The target is a YlxR family protein from Actinobaculum suis, possibly a single domain of it.

Target sequence (residues unprefixed): MNPRTCVGCRAKDEAKNMVRLVLRDHHVLADTRRHMPGRGAWIHGSATCISRALRSGALPRAFRSRVDATPFTATIITNDQ

Starting antibody Fv (heavy chain H:, light chain L:, each numbered sequentially): VH: EVKLEESGGGLVQPGGSMKLSCVASGFTFEGSFINWVRQSPEKGLEWVAEIDLLPGSDVTYYAESVKGRFTISSDKSKRSVYLQMNNLRAEDTGIYFCSLLGGLPDYWGQGTLVTVSS VL: QAVVTQESALTTSPGETVTLTCRSSTGAVTTLNLANWVQEKPDHLFTGLIGGTSNRLPGVPARFSGSLIGDKAALTITGAQTDDEAIYFCALLLSRSWVFGGGTKLTVL

Structure prediction before any mutation:
């Protein structure tokens, strides 16, 4: 209903097809239950969109801060198995 | 069937220019990305450049060794990606592949040989 | 300059499990580095195997798997076959660039 823009591919999509990201102490976290407060960003949980976001600087831009995306990528990749 | 076909390689003198082409078929071209990767006996595989065909405008990336000398571009109507190589050096010699490195699937072309020699 | 290091050569036998590794000079390999594994067969026939650390690409046999082991990316071949004799390259996303390792020549005797 309210589409979100993927920070990786720049396409709009439904939130159900994407992962919400939040920033805590400069760490990017996957907010899988969508309960965490604060500024959110959205991404498709594919390796392609993750690569695009990491390389384009989309995450520091979305959170207006330097970031460490390790926790988010670890969550998504280890759960893909 | 995904196909990537490189062309445009050959012999060129140092300081010269050359343009490589990669024609893609069998997958959705817009929204994908194409890499150039080169192989030489001395250096093995070396990533050269990437173009990401994002909605709106393309995004390009370059290896530091080629930045300022090489330009990657596309022509979506021809399903083609190009590598314009200027101010060529002997160390640019190698077989140049276009590939979907980092994608699903990760298909590679057959390569085109570039020889930079006096 | 970041350097990605792989074993130069490994030998295995049909039916054995073999693991190839991929190390970065910049630090531990994590899921941020989106490790990719590519197979080269003669003559310059490249086939992608694994992307994003552990995602097996379409059409790749199930005996190939990717993971992180300690500080390295790893490609494991469970039940090696003679047809797996090839050179295997890893590529890591380091900052905004892909960096290839030197390749591992796998011999299956």
């Amino acid at each position: 209903m309210n589409p979100r823009t993927c920070v990786g591919c720049r396409a709009k999509d439904e939130a159900k097809n994407m992962v919400r990201l939040v920033l805590r102490d400069h760490h990017v976290l996957a907010d899988t239950r969508r309960h965490m407060p604060g500024r959110g960003a959205w991404i498709h949980g594919s390796a392609t969109c993750i690569s695009r976001a990491l390389r384009s600087g989309a995450l520091p831009r979305a959170f207006r801060s330097r970031v460490d995306a390790t926790p988010f990528t670890a969550t998504i990749i280890t759960n893909d198995q | 069937e995904v196909k990537l076909e490189e062309s445009g390689g050959g012999l060129v003198q140092p300081g010269g220019s050359m343009k490589l082409s990669c024609v893609a078929s069998g997958f959705t071209f817009e929204g994908s990305f194409i890499n150039w990767v080169r192989q030489s006996p001395e250096k093995g595989l070396e990533w050269v450049a990437e173009i990401d065909l994002l909605p709106g405008s393309d995004v390009t990336y370059y290896a530091e060794s080629v930045k300022g000398r090489f330009t990657i571009s596309s022509d979506k109507s021809k399903r083609s990606v190009y590598l314009q190589m200027n101010n060529l050096r002997a160390e640019d010699t190698g077989i140049y592949f276009c590939s979907l490195l980092g994608g699903l699937p990760d298909y590679w072309g057959q390569g085109t040989l570039v020889t930079v020699s006096s | 300059q970041a350097v990605v290091t792989q074993e130069s050569a490994l030998t295995t036998s049909p039916g054995e499990t073999v693991t190839l590794t991929c190390r970065s000079s910049t630090g531990a390999v994590t899921t941020l580095n989106l490790a990719n594994w590519v197979q080269e067969k003669p003559d310059h026939l490249f086939t992608g195997l694994i992307g994003g650390t552990s995602n097996r690409l379409p059409g790749v046999p199930a005996r190939f798997s990717g993971s992180l082991i300690g500080d390295k990316a790893a490609l494991t071949i469970t039940g090696a076959q003679t047809d797996d004799e090839a050179i295997y390259f890893c590529a890591l996303l380091l900052s905004r660039s892909w960096v290839f390792g030197g390749g591992t020549k796998l011999t299956v005797l």

All structures and binding effects described here are computed predictions, and none has been measured.

## Mutant 1: H:E50→M, L:T53→Y

After H:E50→M and L:T53→Y, the binder is predicted to hold the target more loosely than the parent (the best design so far) does. H:E50, in CDR-H2, forms a salt bridge with R55, which uncharged methionine cannot reproduce. L:T53, in CDR-L2, only grazes I77. The mutant has no reliable pose, so the lost charge is a suspect rather than a demonstrated cause. The parent stays.

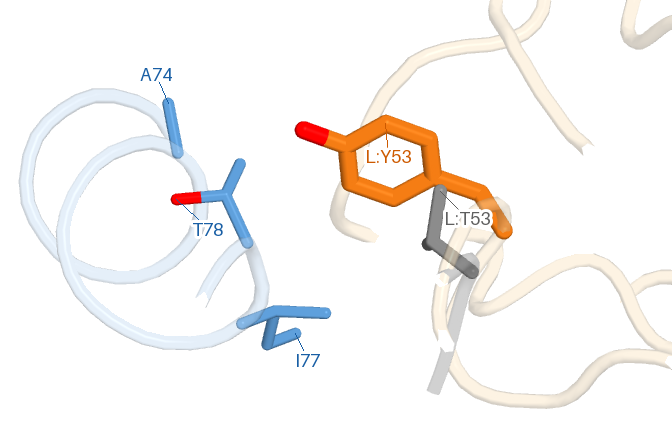
L:T53→Y near A74, I77 and T78, with the old side chain gray, the new one orange and target residues blue. Dashes in these pictures mark polar contacts in a single prediction; only those that persist from model to model count as bonds in the text.

## Mutant 2: L:T30→I, L:L32→F

With L:T30→I and L:L32→F installed, the binder is expected to be inferior to the parent, which is kept. Both sit in CDR-L1, where L:T30 brushes T70 and L:L32 nestles against L54, A69, T70 and T73. A rigid ring may fit this helical surface less well than leucine, though the new pose is too uncertain to tell.

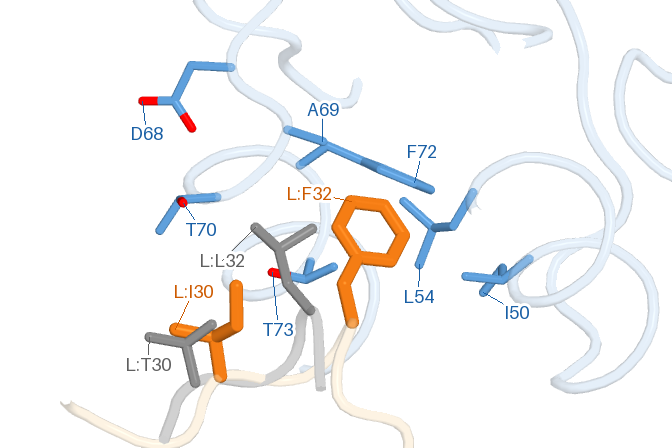
L:L32→F and L:T30→I beside I50, L54, A69, T70 and T73.

## Mutant 3: H:D52→Q, H:V59→K

The H:D52→Q, H:V59→K mutant's predicted affinity is lower than the parent's, and both CDR-H2 edits are dropped. H:D52 lies against R52 and pairs with its charge, while H:V59 skims R10. No dependable pose emerges, but removing an acid and adding a base near these arginines plausibly works against binding.

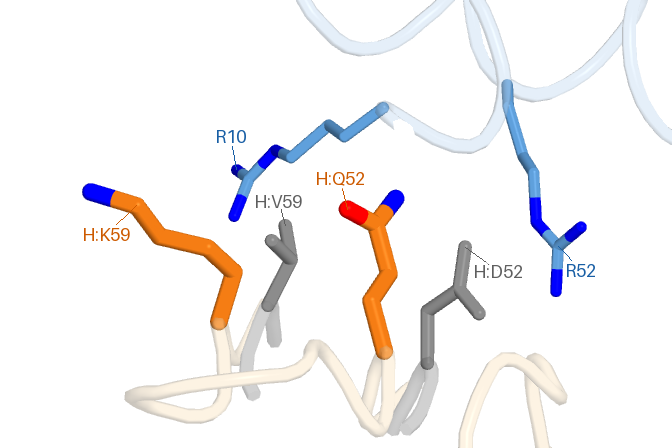
H:D52→Q and H:V59→K with R10 and R52, the mutant overlaid on the parent's pose.

## Mutant 4: H:E50→H, H:P55→M, H:G102→S

For predicted binding, the combination of H:E50→H, H:P55→M and H:G102→S is harmful, so the parent stands. H:P55 and H:G102 have only glancing contact with C9 and T48, respectively. Histidine, like methionine, offers R55 no negative charge, which may matter more, although the model cannot place this mutant with confidence.

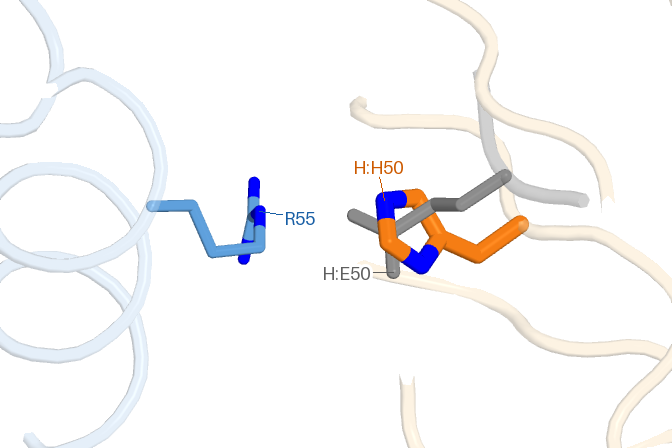
H:E50→H next to R55.

## Mutant 5: H:E50→D, L:W98→I

The H:E50→D, L:W98→I mutant's modelled grip is much tighter than before, and it becomes the parent. Aspartate keeps the salt bridge to R55 on a shorter side chain. In CDR-L3, isoleucine grazes R55 just as tryptophan does, and L:L93 gains contact with L54. The smaller residues may let the target's helix seat more snugly, but neither edit can be credited alone.

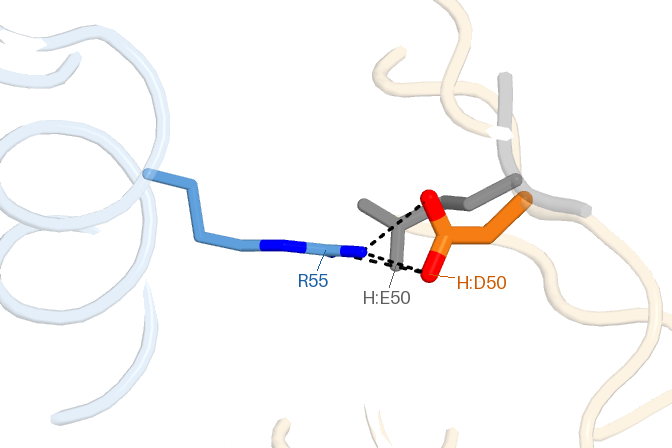
H:E50→D next to R55.

## Mutant 6: H:G31→F, L:R96→F

Think of H:G31→F with L:R96→F as a predicted downgrade, which leaves the parent in place. In CDR-H1, the backbone of H:G31 hydrogen-bonds to R52, whereas phenylalanine merely brushes T48 and R52. In CDR-L3, L:F96 still rests against R55 and bonds to it through its own backbone, but lacks arginine's additional bond to the R55 backbone. These polar losses could explain the decline.

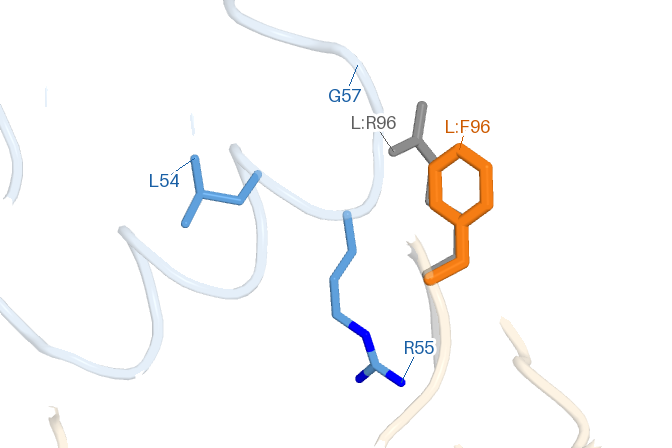
L:R96→F beside L54, R55 and G57.

## Mutant 7: L:T31→G, L:L32→S, L:L34→D

After L:T31→G, L:L32→S and L:L34→D, the binder is predicted to hold on far more loosely, and the parent is retained. L:T31 hydrogen-bonds to T73 and the A74 backbone while touching T73, A74 and I77. L:L32 covers the neighboring patch, and L:L34 meets I50 and S51. The mutant lacks a trustworthy pose, probably because CDR-L1 gives up so much nonpolar surface along with threonine's hydroxyl.

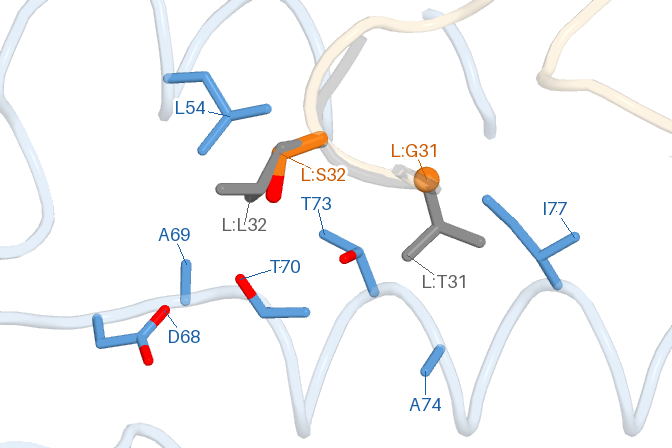
L:L32→S and L:T31→G near L54, A69, T70, T73, A74 and I77, the mutant overlaid on the parent's pose.

## Mutant 8: H:D50→N, L:L32→P, L:S54→N

With H:D50→N, L:L32→P and L:S54→N installed, the binder is expected to be greatly inferior, and none is kept. Asparagine has aspartate's shape without the charge that pairs with R55. Proline shortens the side chain at L:32 and constrains its loop. L:S54 hardly reaches I77, making the other edits likelier causes, but no firm pose is available to check this.

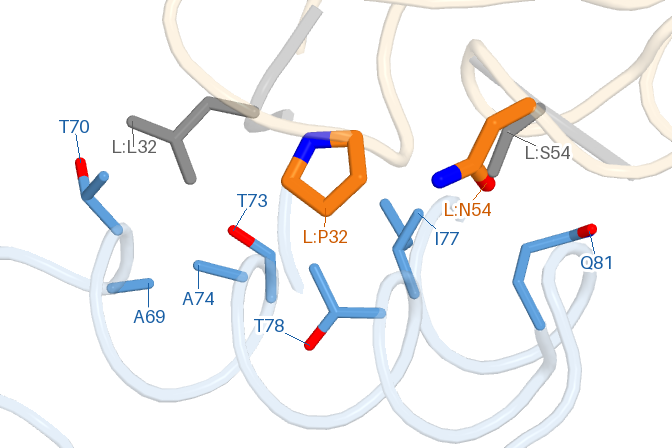
L:L32→P and L:S54→N near A69, T70, T73, I77 and Q81, the mutant overlaid on the parent's pose.

## Mutant 9: H:G31→N, H:G103→K, L:S95→D

The H:G31→N, H:G103→K, L:S95→D mutant's computed affinity is higher than the parent's, so all three edits carry forward. H:N31 hydrogen-bonds to R52 through its side chain, where glycine uses its backbone. Framework residue H:Y61 gains a bond to the R55 backbone, while H:D52 loses packing against R52. H:103 only skims T48 and L:95 makes no lasting contact, before or after. Asparagine is thus a plausible contributor, though it is not tested alone.

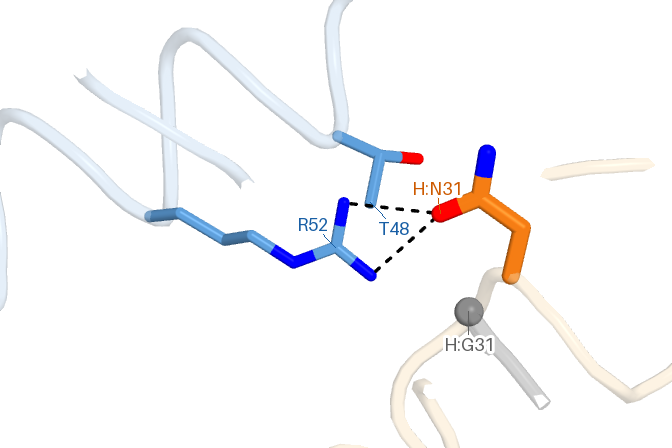
H:G31→N beside T48 and R52.

## Mutant 10: L:L32→Y, L:R96→K, L:I98→E

For predicted binding, combining L:L32→Y, L:R96→K and L:I98→E is very harmful, and the parent remains. Tyrosine trades contact with T73 for P71 and F72 and bonds to the T70 backbone. However, the pose shifts, and L:T31 loses its packing against T73 and its bond to A74. L:K96 keeps only the backbone bond to R55, and L:E98 has no stable contact. The new contacts apparently fail to repay what is disturbed.

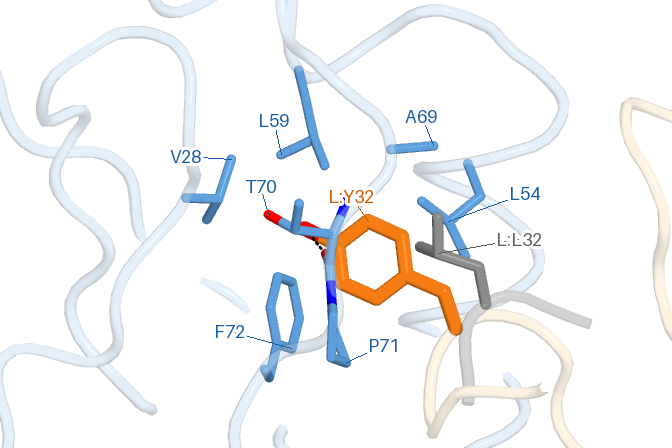
L:L32→Y among V28, L54, L59, A69, T70, P71 and F72.

## Mutant 11: H:N31→Q, L:R96→D

The H:N31→Q, L:R96→D mutant's modelled grip is looser than before, so it is set aside. Glutamine, one carbon longer than asparagine, misses the hydrogen bond to R52, and H:Y61 loses its bond to R55. L:D96 keeps arginine's backbone bond and packing with R55 but forms no salt bridge. Placing an acid near an arginine does not guarantee a pair.

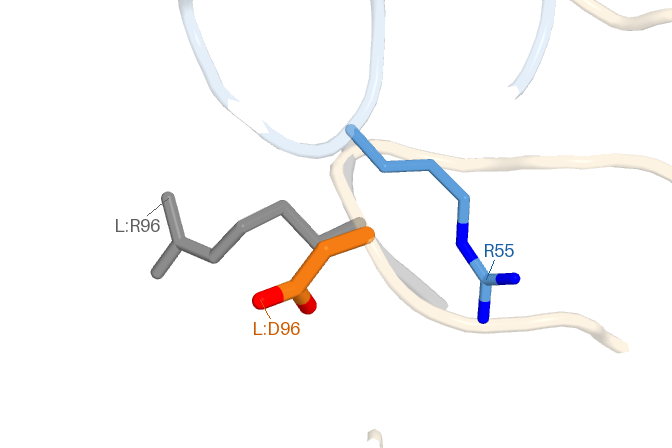
L:R96→D next to R55.

## Mutant 12: H:N31→L, L:L93→S

Think of H:N31→L with L:L93→S as a large predicted downgrade; the parent is unchanged. Leucine at H:31 can bond to R52 only through its backbone. In CDR-L3, L:L93 leans on L54 and R55, while the small, polar serine has no sustained contact. H:D52 regains packing against R52, which seemingly cannot offset these losses.

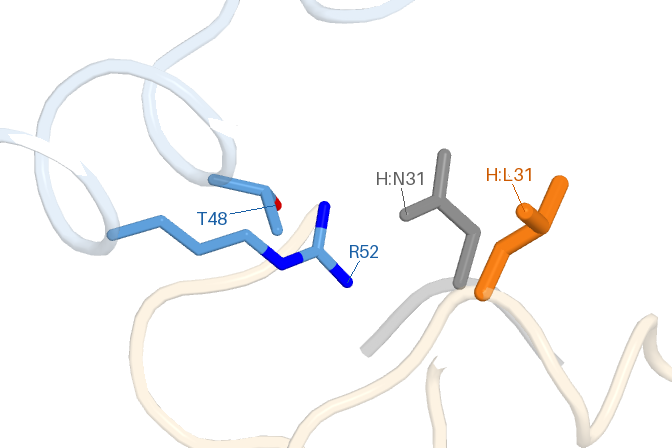
H:N31→L beside T48 and R52.

## Mutant 13: H:N31→R, L:L34→I

After H:N31→R and L:L34→I, the binder is predicted to hold on more loosely, and the parent is kept. H:R31 bonds to R52 by its backbone alone and brings a like charge near it. Isoleucine swaps leucine's close fit against S51 for faint contact with I50, L54 and I77, suggesting that shape matters at L:34. The H:Y61 bond to R55 also disappears.

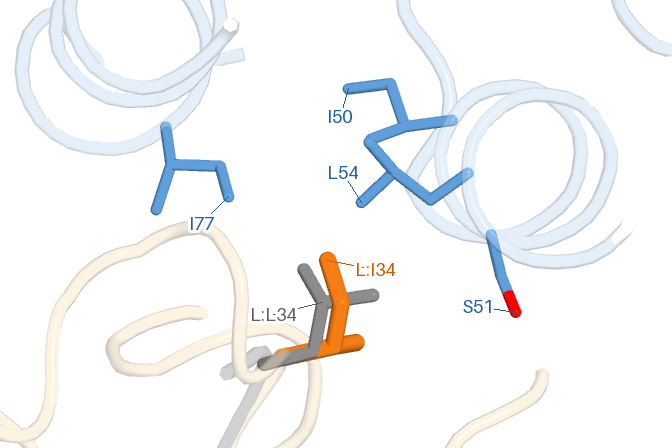
L:L34→I near I50, S51, L54 and I77.

## Mutant 14: L:L32→T, L:L34→E

With L:L32→T and L:L34→E installed, the binder is expected to be far inferior, and both are discarded. Threonine touches the same residues as leucine, with less nonpolar surface. Glutamate hydrogen-bonds to S51 and reaches L54, but may pay heavily for shedding water there. H:F33 and H:D52 gain packing, while the L:T31 contact with I77, the L:R96 packing against R55 and the H:Y61 bond are lost.

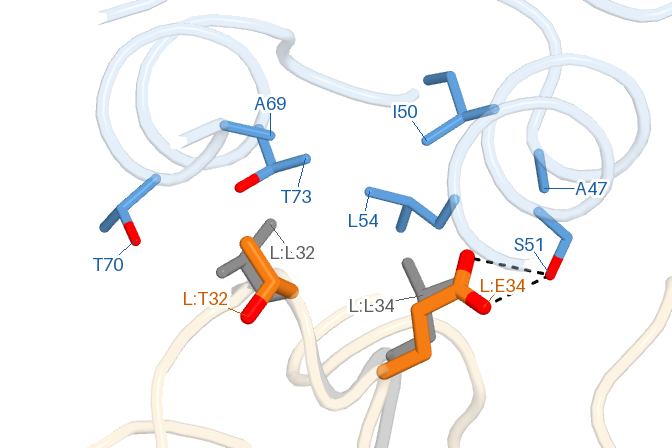
L:L32→T and L:L34→E near I50, S51, L54, A69, T70 and T73.

## Mutant 15: H:L54→R, L:L32→F

The H:L54→R, L:L32→F mutant's predicted affinity is much lower than that of the parent, which stays. H:L54, in CDR-H2, lies against C9 and R52, so arginine there risks charge repulsion. Phenylalanine again puts a ring in place of leucine at L:32. With no credible pose, the two effects cannot be separated.

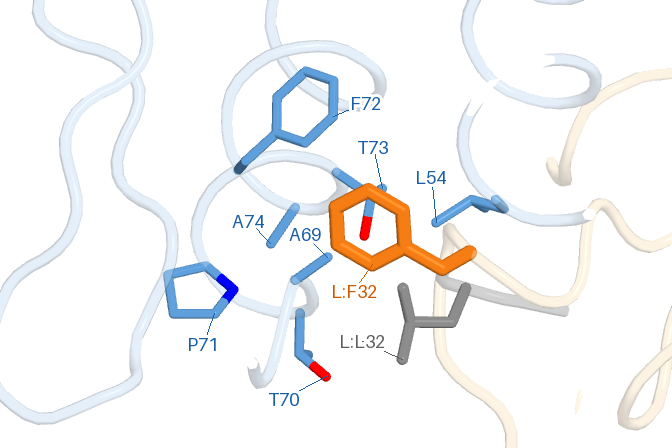
L:L32→F near L54, A69, T70, F72 and T73, the mutant overlaid on the parent's pose.

## Mutant 16: H:L104→G, L:L32→I

For predicted binding, H:L104→G with L:L32→I is beneficial, and this mutant becomes the parent. Isoleucine keeps leucine's size and nonpolar character, contacting A69, T70 and T73 but no longer L54. H:104, in CDR-H3, has no steady contact as either residue. The contacts do not explain the gain, which could come from either edit.

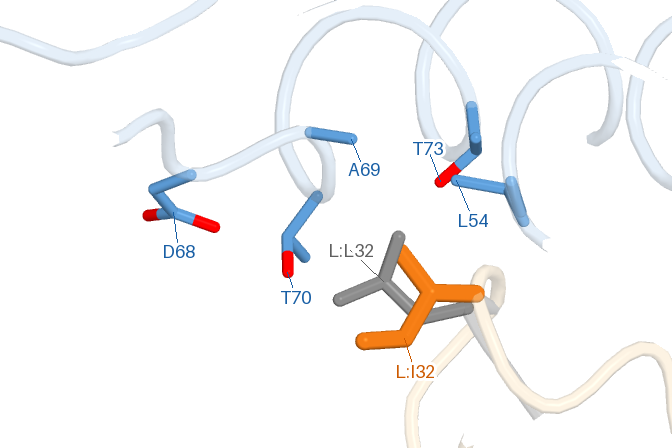
L:L32→I beside L54, D68, A69, T70 and T73.

## Mutant 17: H:N31→G, L:L34→E

The H:N31→G, L:L34→E mutant's modelled grip is far looser than before, so the parent is retained. Glycine returns to a backbone bond with R52. Glutamate bonds to T48 and S51 but gives up leucine's contact with I50. The pose moves: H:L54 and H:P55 engage R10, while H:F33 leaves R52, L:T30 leaves T70 and L:T31 loses its bond to T73. Satisfying the glutamate may pull the binder out of a better arrangement.

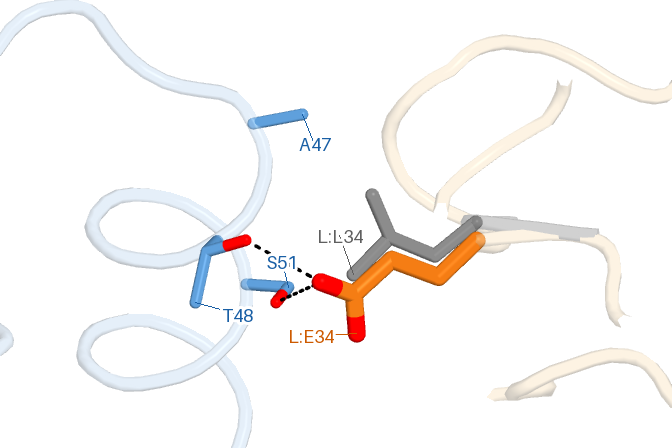
L:L34→E near A47, T48 and S51, with the parent overlaid on the new pose.

## What the target wants

Mutant 16 is the best design overall, with a confidently modelled interface and much stronger predicted binding than the starting Fv. It carries H:G31→N, H:E50→D, H:G103→K, H:L104→G, L:L32→I, L:S95→D and L:W98→I.

Final sequence: VH: EVKLEESGGGLVQPGGSMKLSCVASGFTFENSFINWVRQSPEKGLEWVADIDLLPGSDVTYYAESVKGRFTISSDKSKRSVYLQMNNLRAEDTGIYFCSLLGKGPDYWGQGTLVTVSS VL: QAVVTQESALTTSPGETVTLTCRSSTGAVTTINLANWVQEKPDHLFTGLIGGTSNRLPGVPARFSGSLIGDKAALTITGAQTDDEAIYFCALLLDRSIVFGGGTKLTVL

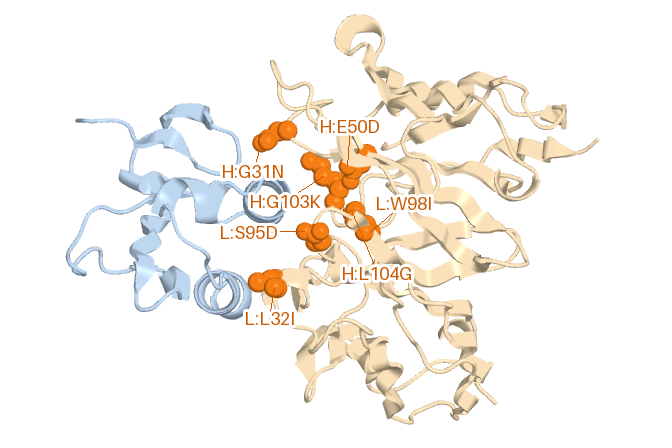
The whole final complex, with the target pale blue, the binder pale orange and side chains that differ from the start as orange spheres.

Because every mutant combines edits, the preferences at single positions are inferences. The predictions favor a binder that surrounds R52 and R55 with both polar partners and packing. R55 takes an acid at H:50, aspartate in the best design, along with leucine at L:93, tyrosine at H:61 and the backbone of L:96. R52 takes aspartate at H:52 and a short amide, asparagine, at H:31, with H:F33 and H:L54 alongside.

On the adjoining helical surface, the predictions favor threonine at L:31 to bond with T73 and A74, a medium aliphatic residue at L:32 against A69, T70 and T73, and leucine at L:34 against I50 and S51.

They disfavor designs that neutralize H:50 or H:52, put a positive charge at H:31 or H:54, or shrink L:93 to serine. The same holds for rings or small polar residues at L:32 and acids at L:34, even when these add hydrogen bonds.